# Antibody Fv variants against a bacterial GIY-YIG domain-containing protein

Target sequence: MFRHFYVYIIGNRNLTLYIGVTSNLVKRLFEHKNELVEGFSSKYKLHNLFYFEVFESVDEAIKREKQLKNWHREWKLNLIKKINPEFKDLYSEII

Starting Fv: VH: QVQLVQSGAEVKKPGASVKVSCKAFGYSFVGSIVHWVRQAPGQGLEWVGWIFPATGQANYAQKFQGRVTMTRDTSISTAYMELSRLRSDDTAVYYCARLLIAKTALDIWGQGTMVTVSS VL: DIQMTQSPSSVSASVGDRVTIACRASESVYDFLNWYQQRPGKAPQLLIYAASSLQSGVPSRFSGSGSGTDFTLTINSLQPEDFATYYCQQSYSSPGTFGGGTKLEIK

Here is the predicted structure of the unmutated complex.
């Protein structure tokens, strides 16, 4: 999938969060769910897609990813709650 | 059942504006992208733009830039397209459609809204 | 913008016939090519996505093929409900452009 760039937030049941950027959201989420992305995400089993944003510019997506990574945890939780207050896994909605 | 239901037909004068609504049922409105596509009588399909309901981010075809605004109200799962400074060649059926990210395709379409612009 | 050219613009056929519709992109769209069916007075419906994948509920007599710039929709053993207009669309880059359509009529 090469049409857009995505900044996404994934997490687990404890609401441990990870911010990423990708040009292929479905593939990246599959990789996270199967723990094929080494590091923090696989260590804490971050399998659920809680939030994402869509960009046509890779530079703007990277800028947003960096911004969100610097946010306080509560700000990230509030951002998610605005559109996904139950913290449902949105993966089923993109496949 | 998954569907998109649009507002009724509109008759407008040149220079006026029109706002078409598109209500989503049976799926997570904030988890998908809404596209707008129009079709003039007897003609093909023409892309107008898209909106991402979660954030309100929109992108418009260059032809419509400056005349179209796409918005949404997530509390009622409804997307809107407003087209201003109407002219006779804006007469068309306007469709909303859901883009499913995995397919990169418009898999659910609204029934269409006829907008007629005449003097 | 990526130009999408469909041919023929119309075709006349009988029930039971095999029909082939072509779509050409002005530059590679890889496999980001969709086919839609539009019956008279109705909204378009997704038929095929990713060049060759059938949308759920679409009969197996429909098939898509091709990649890059050249794509084909094939309908085997045409049925009465297949008389409609067919559109291709590239979904590789913005704006997602449509072909001009192919009207399939009863002979």
């Amino acid at each position: 999938m090469f049409r857009h760039f995505y900044v996404y937030i994934i997490g687990n049941r404890n609401l441990t969060l990870y911010i990423g950027v990708t040009s292929n959201l479905v593939k990246r989420l599959f990789e996270h769910k199967n723990e094929l992305v080494e590091g923090f995400s696989s260590k804490y089993k971050l399998h659920n897609l809680f939030y994402f944003e869509v960009f046509e510019s890779v530079d703007e997506a990277i800028k947003r990813e960096k911004q969100l990574k610097n946010w306080h945890r509560e700000w990230k939780l509030n951002l998610i709650k605005k559109i996904n207050p139950e913290f449902k896994d949105l993966y089923s909605e993109i496949i | 059942q998954v569907q998109l239901v649009q507002s009724g037909a509109e008759v407008k004068k040149p220079g006026a504006s029109v706002k078409v609504s598109c209500k989503a049922f049976g799926y997570s409105f904030v988890g998908s992208i809404v596209h707008w596509v129009r079709q003039a009588p007897g003609q093909g399909l023409e892309w107008v733009g898209w909106i991402f309901p979660a954030t309100g981010q929109a992108n418009y075809a260059q032809k419509f830039q400056g005349r179209v605004t796409m918005t949404r109200d997530t509390s009622i799962s409804t997307a809107y397209m407003e087209l201003s400074r109407l002219r006779s060649d804006d007469t068309a059926v306007y469709y909303c459609a859901r883009l499913l990210i995995a397919k990169t395709a418009l898999d659910i379409w609204g029934q269409g809204t006829m907008v007629t612009v005449s003097s | 913008d990526i130009q999408m050219t469909q041919s023929p613009s119309s075709v006349s056929a009988s029930v039971g016939d095999r029909v082939t519709i072509a779509c050409r992109a002005s530059e590679s769209v890889y496999d980001f090519l969709n086919w839609y069916q539009q019956r008279p007075g109705k909204a378009p419906q997704l038929l095929i996505y990713a060049a060759s994948s059938l949308q759920s509920g679409v009969p197996s007599r429909f098939s898509g093929s091709g990649s890059g710039t050249d794509f084909t929709l094939t309908i085997n053993s045409l049925q009465p409900e297949d008389f409609a207009t067919y559109y291709c669309q590239q979904s590789y880059s913005s704006p997602g452009t449509f072909g001009g359509g192919t009207k399939l009529e009863i002979k």

The site on this GIY-YIG protein comprised a strand and adjoining loop (F52 to E56), helical I83, the C-terminal E93 to I95, and the N-terminal segment through Y6. The heavy chain made most of the starting contacts. Numbering is sequential along each chain.

All structures and effects here came from comparing computed models, and none was measured.

## 1. Heavy-chain L100S and A102K

In CDR-H3, L100 rested against target I94 and I95, while A102 touched I95 and shared a backbone hydrogen bond with I94. The pair of substitutions was predicted to be deleterious. No reliable pose emerged, but polar side chains may suit these isoleucines poorly.

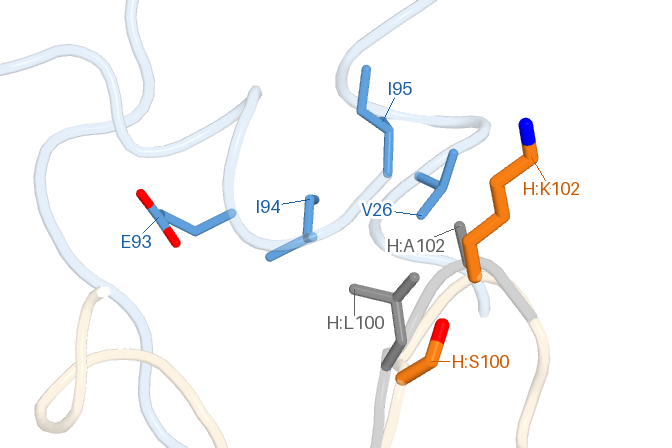
Heavy-chain A102K and L100S are shown with old side chains in gray, new ones in orange, and target V26, E93, I94 and I95 in blue. Each close-up shows one of several predicted models, with close polar atoms joined by dashes; some don't hold up in repeat predictions, and the text doesn't count them.

## 2. Heavy-chain S28W and W50L

S28 contacted target E93, including through a backbone hydrogen bond, and W50 lay against target H4 and E56, hydrogen-bonding to the latter. This candidate underperformed the starting design in silico. Its placement was uncertain, though leucine's inability to replace the indole hydrogen bond may have contributed.

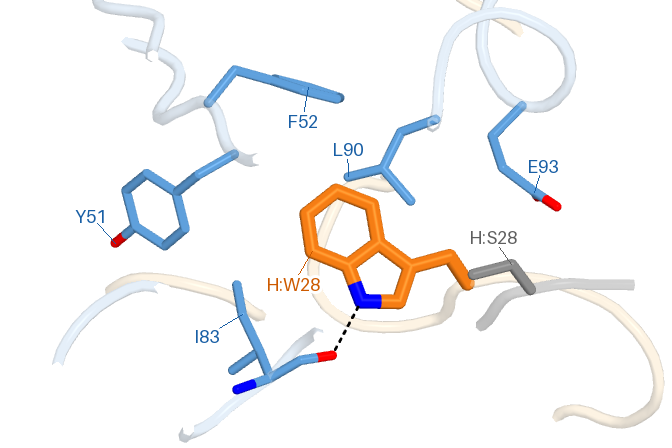
Heavy-chain S28W is shown with target Y51, F52, I83, L90 and E93.

## 3. Heavy-chain G31V

G31 in CDR-H1 only grazed target F52, E93 and I94. Predicted affinity rose sharply, and this candidate became the current lead. Valine packed against target F52 and E93, probably filling space that glycine had left beside the aromatic ring. Light-chain Q89 and S94 also gained contacts with target F2 and M1, respectively.

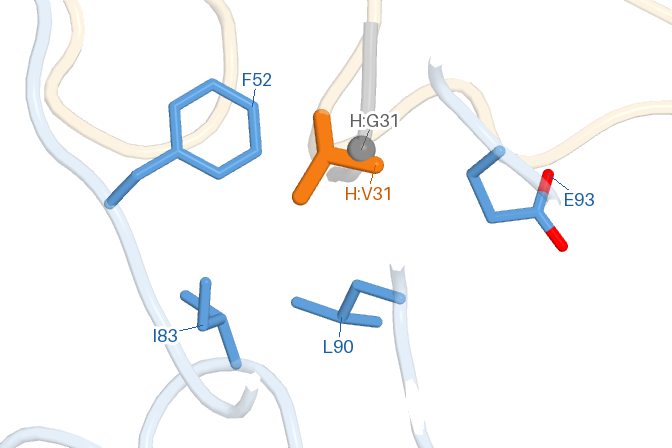
Heavy-chain G31V appears beside target F52, I83, L90 and E93.

## 4. Heavy-chain F52L and light-chain Q89Y

Heavy-chain F52 lay across target F52, E53 and V54, and light-chain Q89 touched target F2. The modelled interaction became much weaker. Leucine lost E53, tyrosine found no stable partner, and other heavy-chain contacts with target H4 and F2 disappeared. Reduced coverage of the strand was a plausible cause, but either substitution could have been responsible.

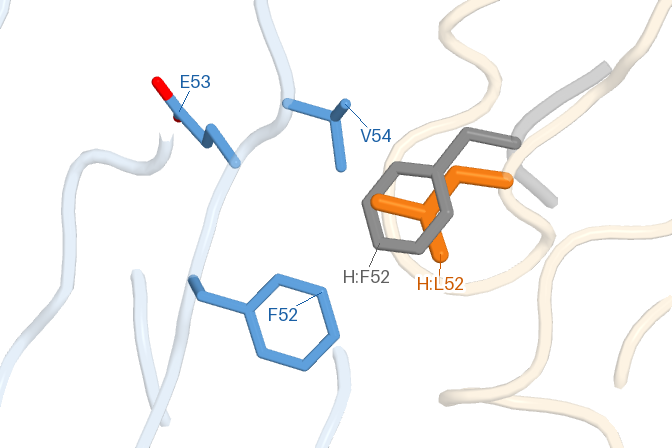
Heavy-chain F52L is drawn with target F52, E53 and V54.

## 5. Heavy-chain A102T and light-chain S94R

In the current lead, A102 touched target V26 and I95 alongside its backbone bond to I94, and S94 met target M1. These substitutions were expected to reduce affinity greatly. The complex could not be modelled with confidence. A branched residue at 102 might have disturbed the backbone pairing, although the arginine could also have mattered.

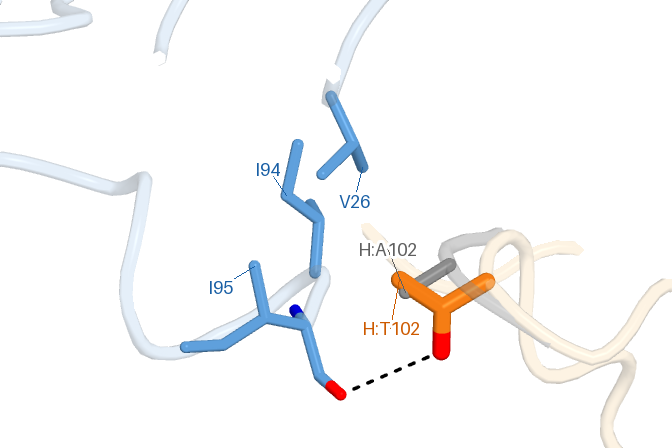
Heavy-chain A102T is shown near target V26, I94 and I95.

## 6. Heavy-chain L99Y and light-chain S94L

L99 contacted target F2, and S94 contacted target M1. The combination was predicted to be neutral and was not kept. Y99 reached target H4, L94 took up F2, and heavy-chain W50 gained V54, while light-chain Q89 and S91 lost F2. The gains and losses may have cancelled.

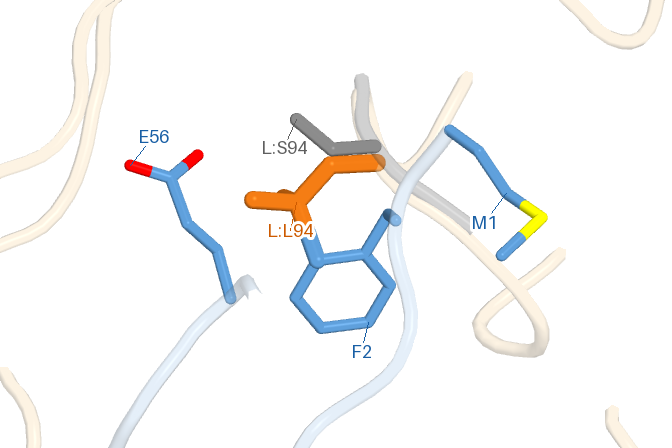
Light-chain S94L appears with target M1, F2 and E56.

## 7. Light-chain S91F

S91 in CDR-L3 sat against target F2. Predicted affinity was essentially unchanged, so the current lead stood. Phenylalanine made no lasting contact, light-chain Y92 shifted from target R3 to M1, and heavy-chain L99 and light-chain Q89 lost F2. This suggested that these particular contacts with F2 contributed little.

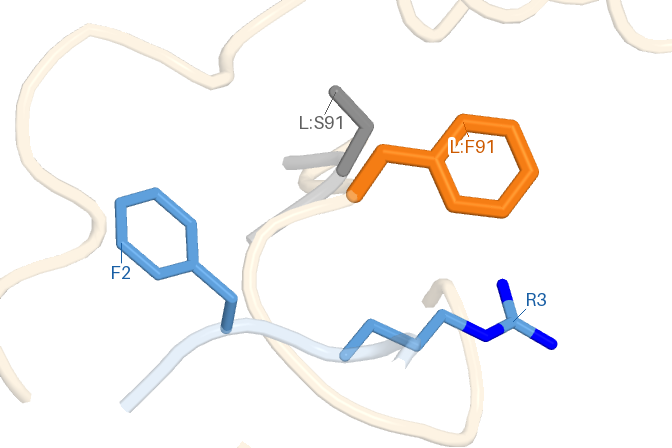
Light-chain S91F is drawn beside target F2 and R3.

## 8. Heavy-chain L99Y and light-chain G96Y

L99 packed against target F2, which G96 scarcely reached. This candidate outperformed the current lead in silico, and both substitutions were carried forward. Both tyrosines contacted target H4, and Y96 hydrogen-bonded to H4 and E56. Heavy-chain W50 gave up H4, and further F2 contacts were lost. Since L99Y had also been in neutral candidate 6, the gain may have come from filling position 96 or from the combination.

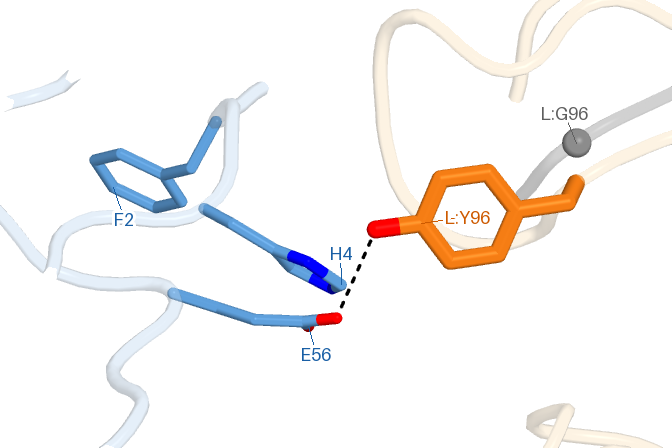
Light-chain G96Y is shown with target F2, H4 and E56.

## 9. Heavy-chain W50N and F52L

In CDR-H2, W50 covered target V54 and hydrogen-bonded to E56, while heavy-chain F52 met target F52 and V54. Predicted affinity fell steeply. N50 made no consistent contact, L52 touched target E53 and V54, and heavy-chain N59 lost its hydrogen bond to E56. The strand probably needed broad aromatic cover, although neither ring's share was isolated.

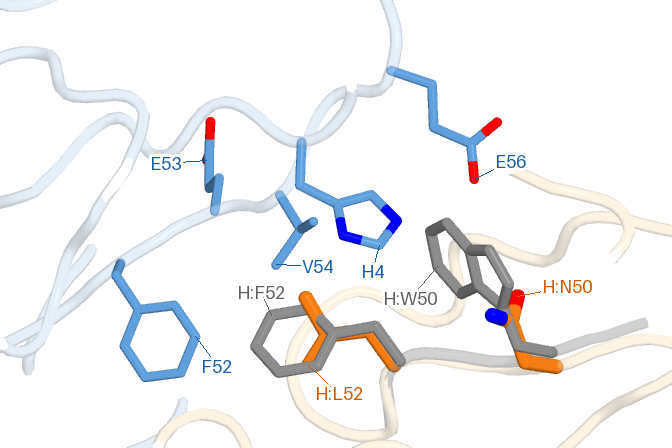
Heavy-chain F52L and W50N appear with target H4, F52, E53, V54 and E56.

## 10. Heavy-chain A102W and light-chain Y92D

A102 bonded to the backbone of target I94 and touched I95, and Y92 leaned on target R3. The pair was predicted to be strongly deleterious. Tryptophan contacted target V26, I94 and I95, but a hydrogen bond to the I95 backbone replaced the pairing with I94. Aspartate hardly reached R3, and heavy-chain N59 lost its bond to target E56. The extra packing apparently could not offset these losses.

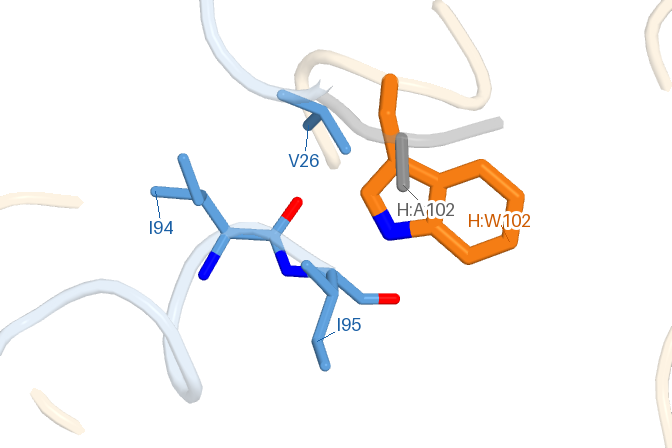
Heavy-chain A102W is drawn with target V26, I94 and I95.

## 11. Heavy-chain F52I and N59P

Heavy-chain F52 rested on target F52 and V54, and N59 hydrogen-bonded to target E56. The candidate underperformed by a wide margin in silico and gave no dependable pose. Losing the ring, losing the hydrogen bond or distorting the backbone with proline could each have contributed.

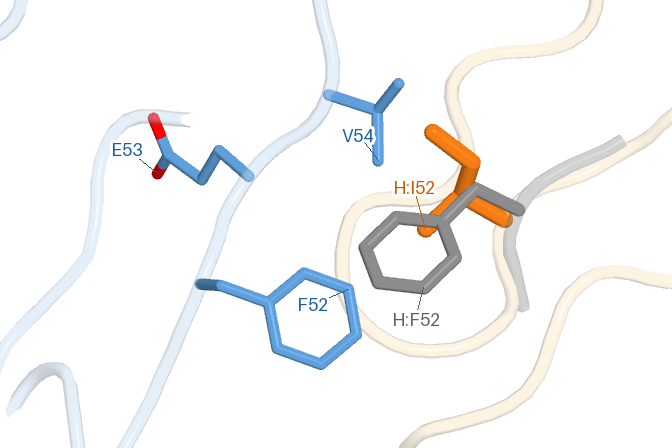
Heavy-chain F52I is shown beside target F52, E53 and V54.

## 12. Heavy-chain A54R

A54 in CDR-H2 touched target I83. Arginine was expected to reduce affinity severely. No trustworthy placement was found, but a long, charged side chain probably fitted poorly where a methyl group had met a hydrophobic surface.

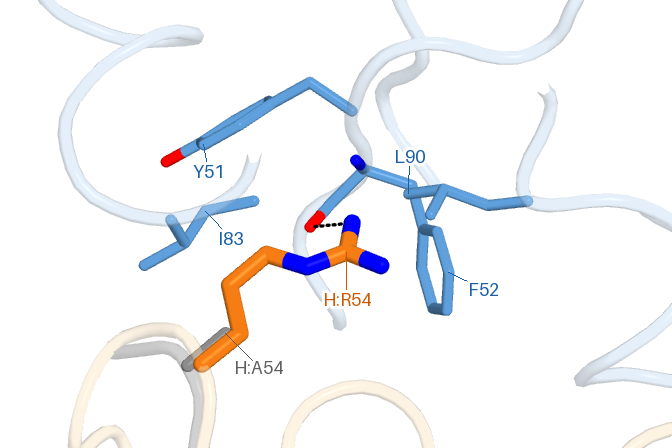
Heavy-chain A54R appears with target Y51, F52, I83 and L90.

## 13. Heavy-chain S28L and S32Y

S28 touched target E93 and made a backbone hydrogen bond to it, whereas S32 merely brushed it. The modelled interaction got stronger, and this candidate became the current lead. L28 kept the packing without the hydrogen bond, while Y32 lay against E93 and bonded to both its side chain and its backbone. Tyrosine's longer reach was a likely explanation, though neither substitution was tested alone.

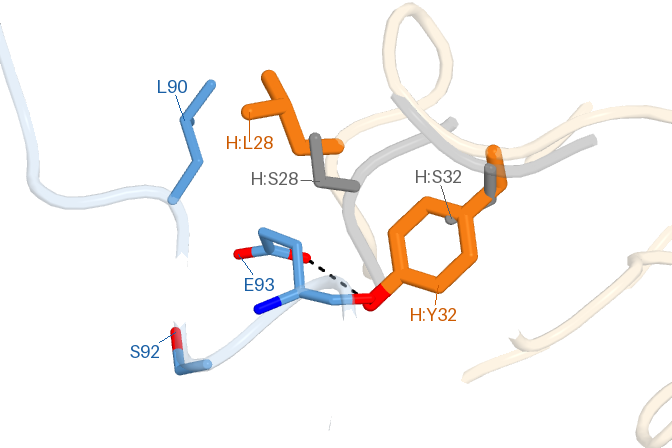
Heavy-chain S28L and S32Y are drawn with target L90, S92 and E93.

## 14. Heavy-chain Y99M

Y99 packed against target H4. With methionine, predicted affinity fell markedly. The new side chain made only glancing contact with H4, and heavy-chain W50 lost target V54. In this background, a rigid ring may have both engaged the histidine and supported neighbouring side chains.

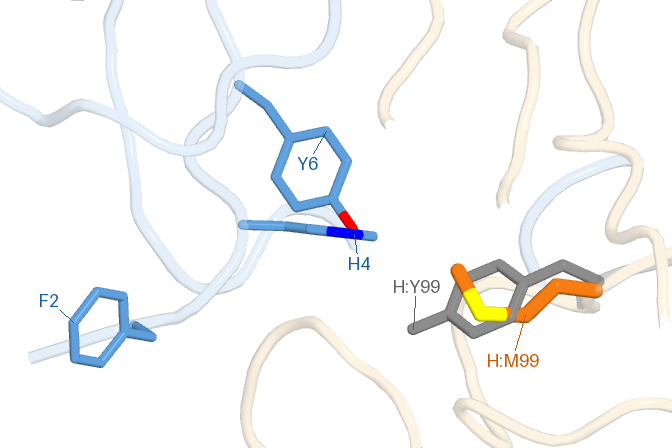
Heavy-chain Y99M is shown near target F2, H4 and Y6.

## 15. Heavy-chain A54W

A54 still sat against target I83. The substitution was predicted to be highly deleterious. Tryptophan reached target Y51, I83 and L90, but heavy-chain W50 lost V54. Together with A54R, this suggested a size limit at position 54, with bulky residues displacing CDR-H2 whether charged or hydrophobic.

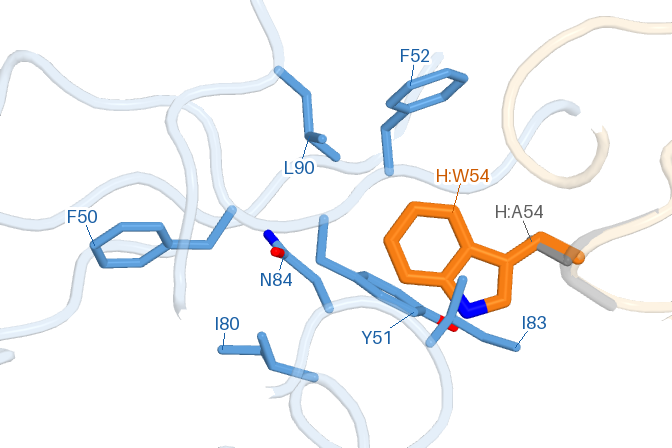
Heavy-chain A54W appears among target residues including Y51, F52, I83 and L90.

## 16. Light-chain Y96L

Y96 lay against target H4 and hydrogen-bonded to H4 and E56. Leucine was predicted to be neutral, and tyrosine was retained. L96 had no persistent target contact, heavy-chain W50 regained H4, and light-chain Y92 lost target R3. The tyrosine's hydrogen bonds therefore seemed dispensable, perhaps because W50 compensated.

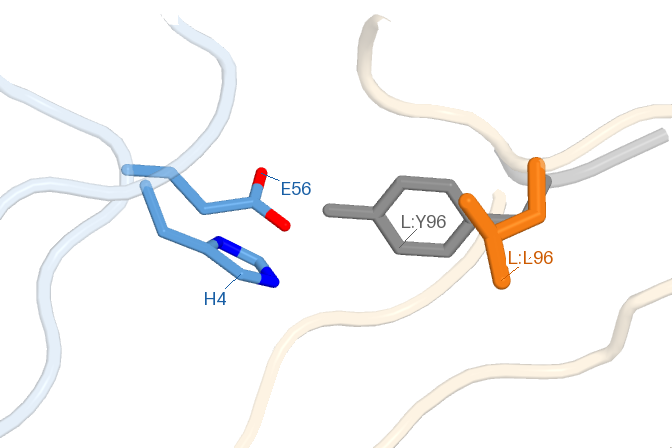
Light-chain Y96L is drawn with target H4 and E56.

## The final design and what the target favored

Candidate 13 was the best overall, far outperforming the start in silico with a confidently modelled interface. It carried heavy-chain S28L, G31V, S32Y and L99Y, and light-chain G96Y.

Final Fv: VH: QVQLVQSGAEVKKPGASVKVSCKAFGYLFVVYIVHWVRQAPGQGLEWVGWIFPATGQANYAQKFQGRVTMTRDTSISTAYMELSRLRSDDTAVYYCARYLIAKTALDIWGQGTMVTVSS VL: DIQMTQSPSSVSASVGDRVTIACRASESVYDFLNWYQQRPGKAPQLLIYAASSLQSGVPSRFSGSGSGTDFTLTINSLQPEDFATYYCQQSYSSPYTFGGGTKLEIK

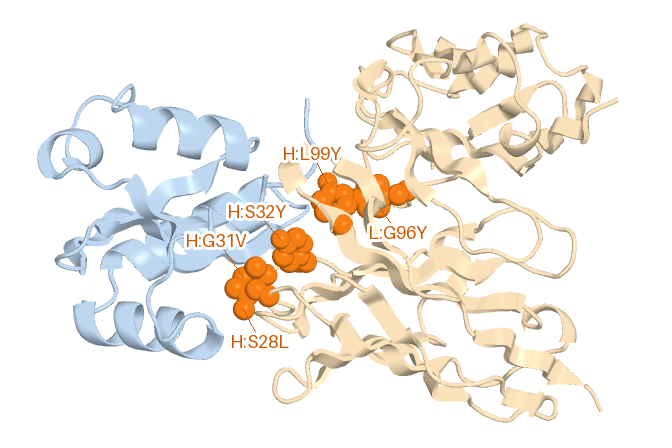
The final complex is shown with the target in pale blue, the binder in pale orange, and side chains that differ from the start as orange spheres.

The predictions favored an interface carried by the heavy chain. In CDR-H1, valine at 31 against target F52 and E93 gave the clearest single gain, and leucine at 28 with tyrosine at 32 added more around E93. In CDR-H2, the better designs kept aromatic W50 and F52 over the target strand, N59 beside target E56, and a small alanine at 54 against target I83. In CDR-H3, they combined tyrosine at 99 against target H4 with hydrophobic L100 and I101 at the target's C-terminus and a compact A102 paired with the backbone of target I94. Support for positions 50, 52, 59, 100 and 102 came only from double substitutions, and I101 was never varied.

The light chain appeared more tolerant, at least at 91 and 96. In the heavy chain, the predictions argued against bulk at 54, methionine at 99 and, less directly, larger residues at 102 or removal of the CDR-H2 rings. Added contacts alone were a poor guide, since the tryptophans at 54 and 102 touched more of the target in candidates with much lower predicted affinity.